# Sequence changes in a minibinder against a HicA family toxin

The target is a type II toxin-antitoxin system HicA family toxin from Chloroflexota.

Target sequence: MPSKAEKLLEQMRNSKSNWKRADLDKLYQGFGFVISHGGSHDIVKHPGFPQLRATLPRHRELAKGYVEFAVKLIDRLLELQKESEG

Starting binder sequence: GPDPRSDREASRIADATLDARARAVRKYARLIRATGEVPRLRREMERELDRITERFDREMEKILDRALARALAQ

Predicted starting complex, target first:
Amino acid sequence: MPSKAEKLLEQMRNSKSNWKRADLDKLYQGFGFVISHGGSHDIVKHPGFPQLRATLPRHRELAKGYVEFAVKLIDRLLELQKESEG
Amino acid sequence: GPDPRSDREASRIADATLDARARAVRKYARLIRATGEVPRLRREMERELDRITERFDREMEKILDRALARALAQ
């Protein structure tokens, strides 16, 4: 059965509108990312892959670009994890 | 107005950002292998990765601002 985060990823692939910060928190954390406080944005990092990082706005509307980036970032994570199985 | 312009630009910026970060990690991996200066080069890599992220955030803010300006003009 797909996890809650895997379901969110598929939903976000199909639509980039009407997502909230909490949805991205669940998505990132479900794929092993760690979120920490920054200035105007919180910082998202993956402990296994330093190139995989993102930000999330703390006090502004969540632009669709952040949802698009999250999907691409996690697709890249899945590619990297598949390559490391070899 | 419709958002397809914003979506295309966001996708291009996301791809460019991911590519730039991958290049930075490969560069610093090579430098660390060549020199053994792990703490210094890791700090330098982190700074470069942060700069790339700051650029991404600026580009996303521009896309949001343009999309809001178009919506208000309707």

All structures and binding outcomes described here are computed predictions, not measurements.

## 1. L18T

Binding is evaluated for L18T, which is predicted to hurt it. In the parent sequence, L18 on binder helix 1 rests against target F69, K72 and L73. The variant cannot be placed reliably on the target, possibly because threonine is too small and polar for this largely hydrophobic patch. L18 stays.

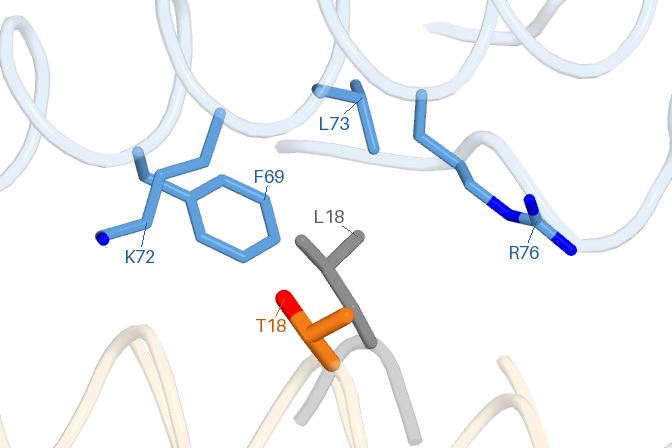
L18T beside target F69, K72, L73 and R76, with the old side chain gray, the new one orange and target residues blue. The close-ups each come from a single predicted structure, whose polar contacts are dashed; the text counts only contacts that most of the models share.

## 2. L18I+E46L+F56Y

L18I+E46L+F56Y pushes predicted binding downward. Besides reshaping position 18, it removes the charge that pairs binder E46 with target K45 and R53, and adds a hydroxyl where binder F56 meets target Y66 and F69. The modelled complex is uncertain, no single change can be blamed, and none is kept.

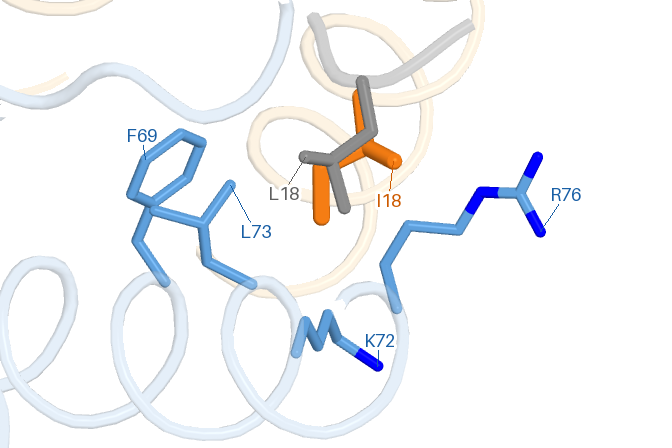
L18I with target F69, K72, L73 and R76.

## 3. D3E

The D3E variant outperforms the parent sequence in predicted binding. D3, in a binder loop, only grazes target K64, whereas E3 forms a salt bridge with it, plausibly through its longer reach. Binder S11 and L64 also gain packing against target E68 and R60, respectively. D3E is carried forward.

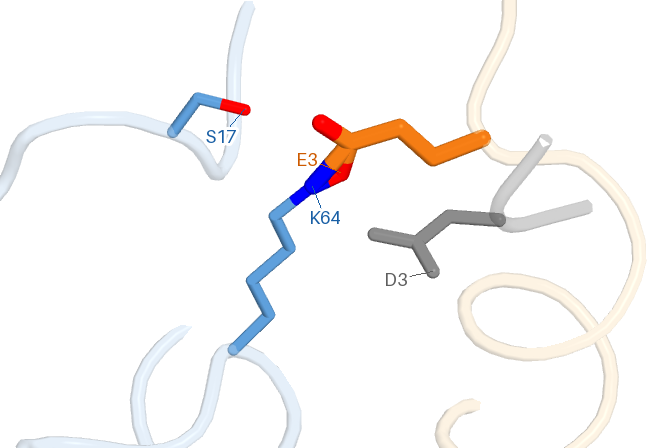
D3E with target S17 and K64.

## 4. D65E

For D65E, the prediction is a probable impairment. D65 on binder helix 2 forms a salt bridge with target R60, but E65 holds no lasting contact despite its equal charge. Binder F56 and M60 also lose their packing against target Y66. The change is dropped.

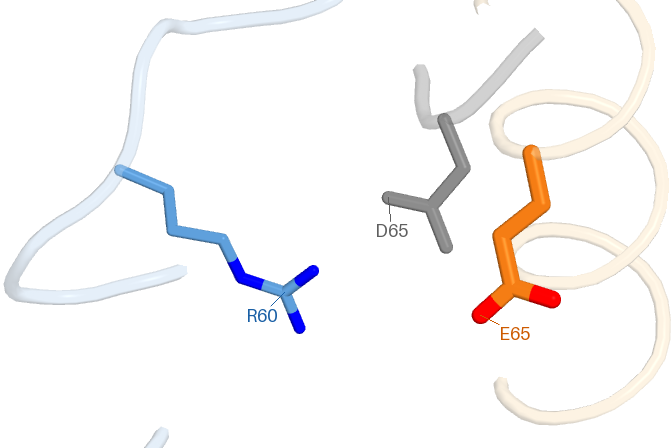
D65E with target R60.

## 5. D65A

Evaluation of D65A predicts that it hurts binding. Alanine cannot pair with target R60, and binder L64 loses its contact with that arginine, as does binder S11 with target E68. Together with D65E, this suggests that both the charge and the length of aspartate matter. D65 stays.

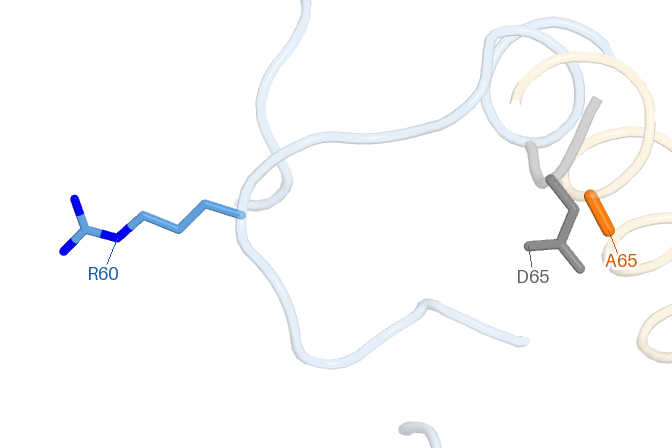
D65A with target R60.

## 6. A14L+V25Q+D57N

A14L+V25Q+D57N drives predicted binding sharply downward. In the parent sequence, A14 lies against target F69 and K72, and V25 against target Q51. Binder D57 contacts target H41 and hydrogen-bonds to target T55 and Y66. The variant yields no dependable complex, so crowding at position 14 and loss of charge at 57 are only possible explanations. All three changes are discarded.

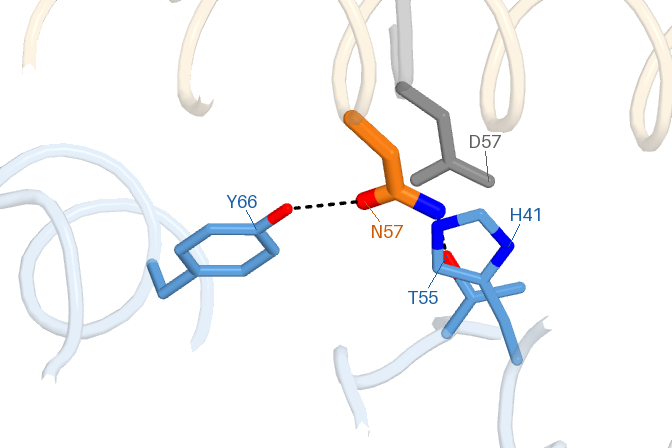
D57N with target H41, T55 and Y66.

## 7. E3S+D7Q+V25N

Predicted binding of E3S+D7Q+V25N parallels that of the parent sequence. Binder S3 gives up the salt bridge to target K64. On helix 1, Q7 brushes target K16, K64 and E68 where D7 brushed K64, and N25 keeps valine's contact with target Q51. The lost bridge may be dispensable or offset by the other changes. The parent sequence is retained.

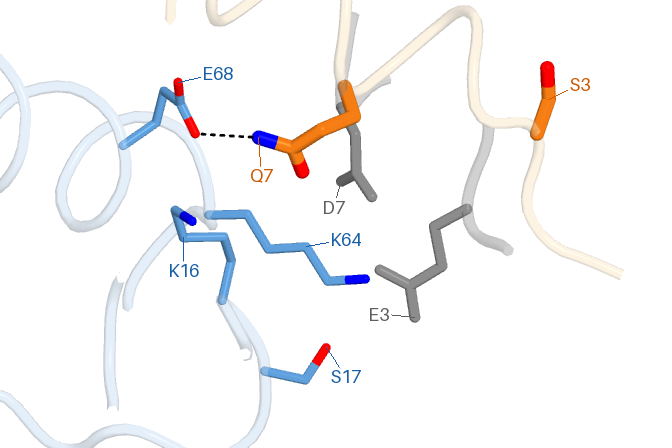
D7Q and E3S with target K16, S17, K64 and E68.

## 8. R21Q

For R21Q, the prediction is a large improvement. Both side chains hydrogen-bond from helix 1 to the backbone of target R53, but glutamine packs against target Q51 instead of R53. Binder V25 gains contact with target P50, and binder E46 and T53 make new contacts with target R53. Removing a positive charge beside that arginine may relieve repulsion. R21Q joins D3E in the parent sequence.

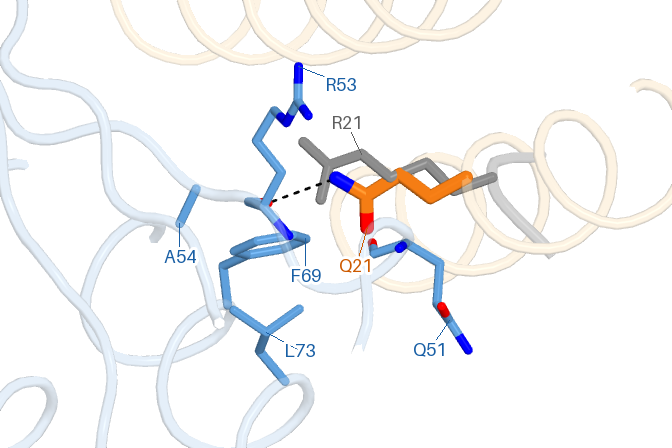
R21Q with target Q51, R53, A54, F69 and L73.

## 9. D57E

Binding is computed for D57E, which neither helps nor hurts. Like aspartate, the glutamate on helix 2 sits against target H41 and T55 and hydrogen-bonds to T55 and Y66. Elsewhere, the binder gains contact with target A54 but loses some with K72 and K45. The change is not adopted.

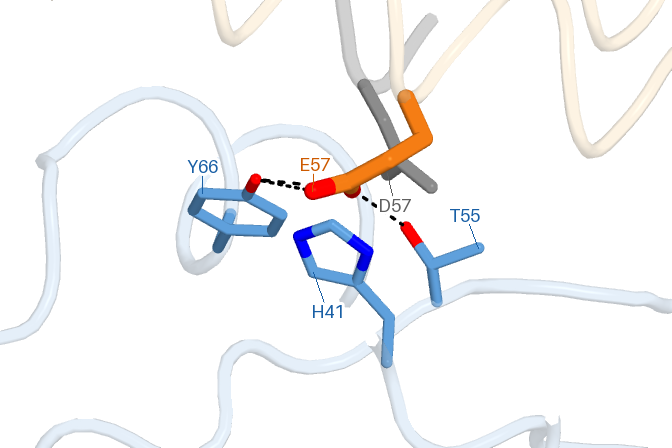
D57E with target H41, T55 and Y66.

## 10. M60W

M60W pushes predicted binding far downward. M60 on helix 2 lies over target G65 and Y66, and tryptophan additionally reaches target A63. However, binder E61 and L64 no longer pack against target R60, suggesting that the bulky ring disturbs the neighbouring fit. M60 stays.

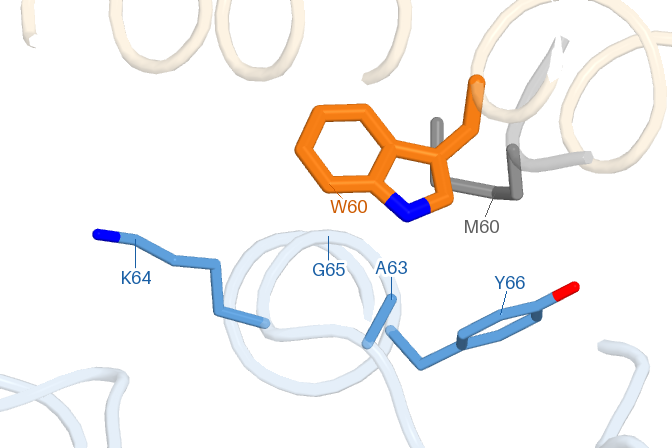
M60W with target A63, K64, G65 and Y66.

## 11. M60R

The M60R variant underperforms the parent sequence in modelled binding. The new arginine contacts target F69 in place of G65 and Y66, and binder F56 also loses target Y66. A charged side chain seems poorly suited to the surface that methionine covers, and the change is dropped.

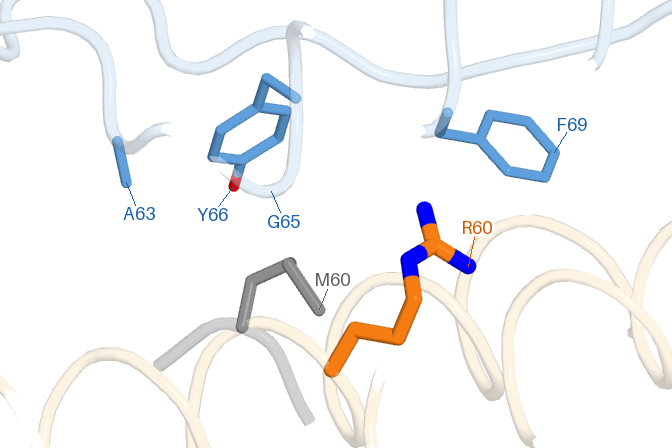
M60R with target A63, G65, Y66 and F69.

## 12. D65E

D65E, now in a parent sequence carrying Q21, is a probable impairment to predicted binding. The salt bridge to target R60 again disappears, this time along with the packing of binder E61 and L64 against that residue. Aspartate is preferred in both backgrounds and is kept.

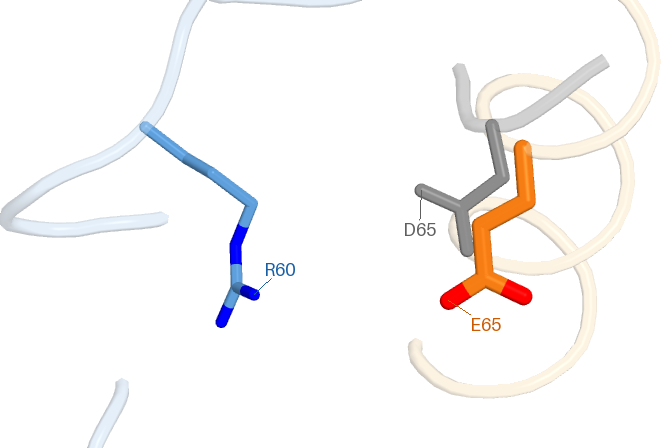
D65E with target R60.

## 13. M60F

When evaluated, M60F hurts predicted binding. Phenylalanine keeps methionine's contacts with target G65 and Y66, but binder F56 loses its packing against Y66, and binder D15 against target K72. The three replacements suggest that position 60 needs both flexibility and nonpolar character. Methionine remains.

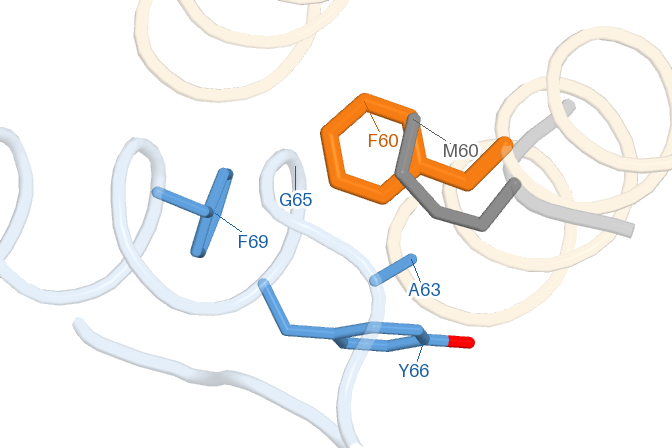
M60F with target A63, G65, Y66 and F69.

## 14. D7S+D15S+D57L

D7S+D15S+D57L sends predicted binding steeply downward. In this parent sequence, D7 and D15 on helix 1 form salt bridges with target K64 and K72, while the serines only skim the target. Binder L57 still lies against target H41, T55 and Y66 but cannot supply the hydrogen bonds. Losing these polar interactions probably explains the drop, though their shares are unresolved. None of the changes is kept.

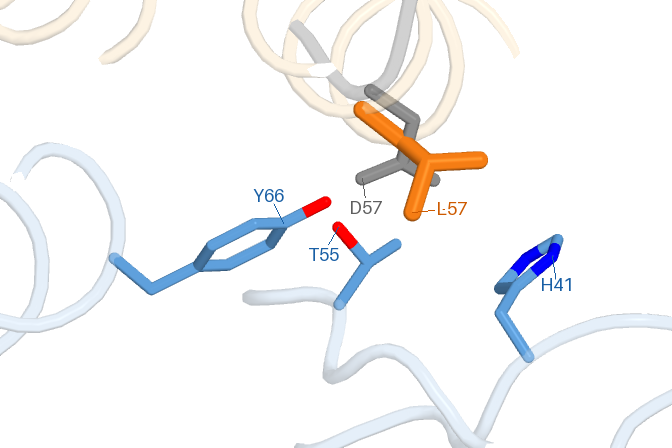
D57L with target H41, T55 and Y66.

## 15. A10S+I13L+D57E

The A10S+I13L+D57E variant is predicted to bind better than the parent sequence. On helix 1, S10 lightly touches target E68 as well as G65, which alanine already grazed, and neither residue at position 13 steadily contacts the target. Binder E57 preserves aspartate's contacts. Binder D50 gains a salt bridge to target K45 as binder E46 loses one, and binder E54 gains a hydrogen bond to target H41.

D57E alone is neutral, so the gain presumably involves one or both helix 1 changes, though the contacts do not show how. All three are carried forward.

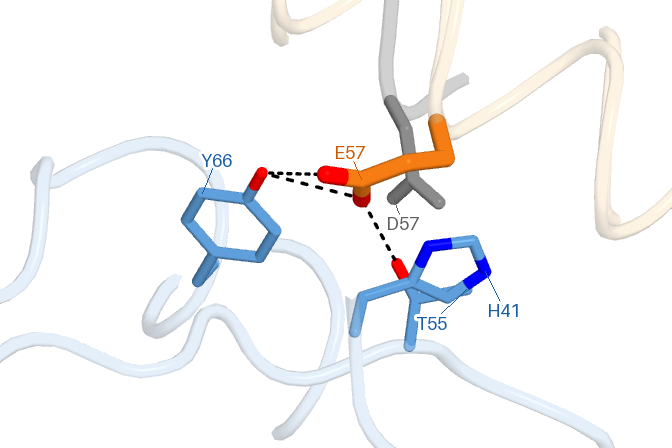
D57E with target H41, T55 and Y66.

## 16. A14L

For A14L, the computed outcome is a probable impairment. A14 on helix 1 now rests against target F69 alone, and leucine extends to target E68 and K72. Yet binder E54 loses its hydrogen bond to target H41, and binder F56 its contact with target Y66. The added bulk may shift helix 2 on the target. A14 stays.

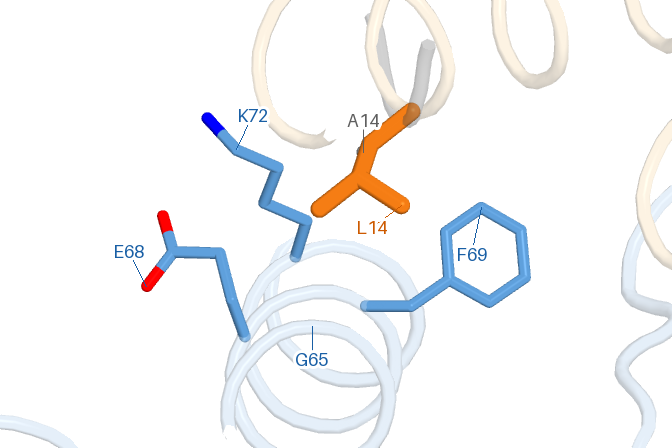
A14L with target G65, E68, F69 and K72.

## 17. E3T

Binding is modelled for E3T, which neither helps nor hurts. In this parent sequence, loop residue E3 only grazes target K64, and threonine makes no persistent contact, so there appears to be little to lose. E3 is retained.

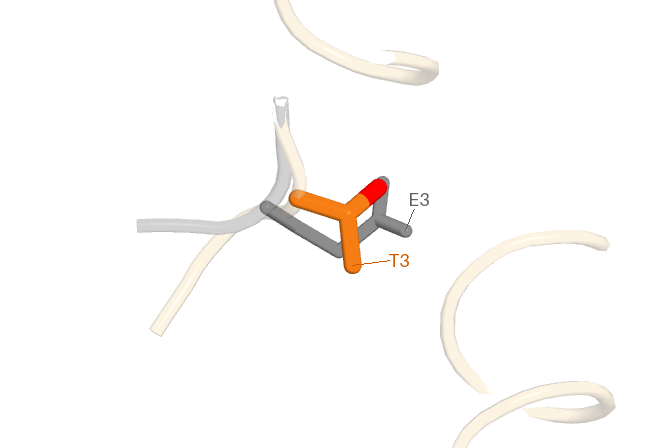
E3T, with no target residue near enough to be drawn.

## What the predictions favor

The best design is D3E+A10S+I13L+R21Q+D57E, which has a confidently modelled interface and far better predicted binding than the start.

Final binder sequence: GPEPRSDRESSRLADATLDAQARAVRKYARLIRATGEVPRLRREMERELDRITERFEREMEKILDRALARALAQ

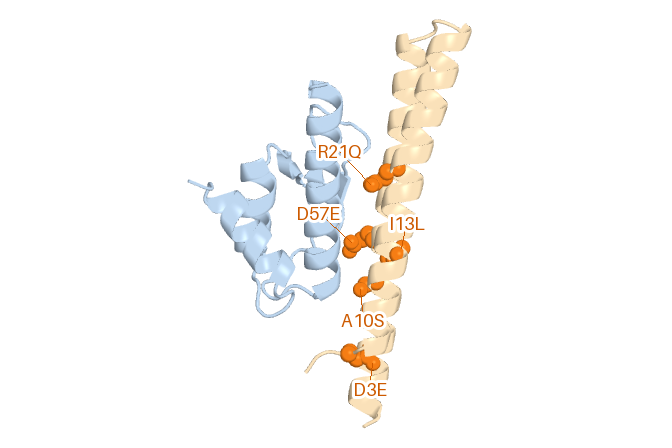
The final complex, with the target pale blue, the binder pale orange and side chains that differ from the start as orange spheres.

The predictions favor a nonpolar binder face over target G65, Y66, F69 and L73: a small alanine at 14, leucine at 18 and flexible methionine at 60, alongside F56. Binder M45 and L49 cover target P50 but are untested. Beside target Q51 and R53, neutral glutamine at binder position 21 is strongly preferred to arginine.

Around this face, the favored design pairs acidic binder residues with basic target residues: D7 with K64, D15 with K72, E46 with R53, and D50 with K45 and R53. Binder position 57 accepts aspartate or glutamate for hydrogen bonding to target T55 and Y66, whereas position 65, near target R60, prefers aspartate. Glutamate at binder position 3 helps initially but is later replaceable.

The predictions disfavor leucine at binder position 14, threonine at 18, tryptophan, phenylalanine or arginine at 60, glutamate or alanine at 65, and removing several interface carboxylates together. Larger side chains at 14 and 60 can touch more of the target yet lower predicted binding, apparently by disrupting contacts elsewhere.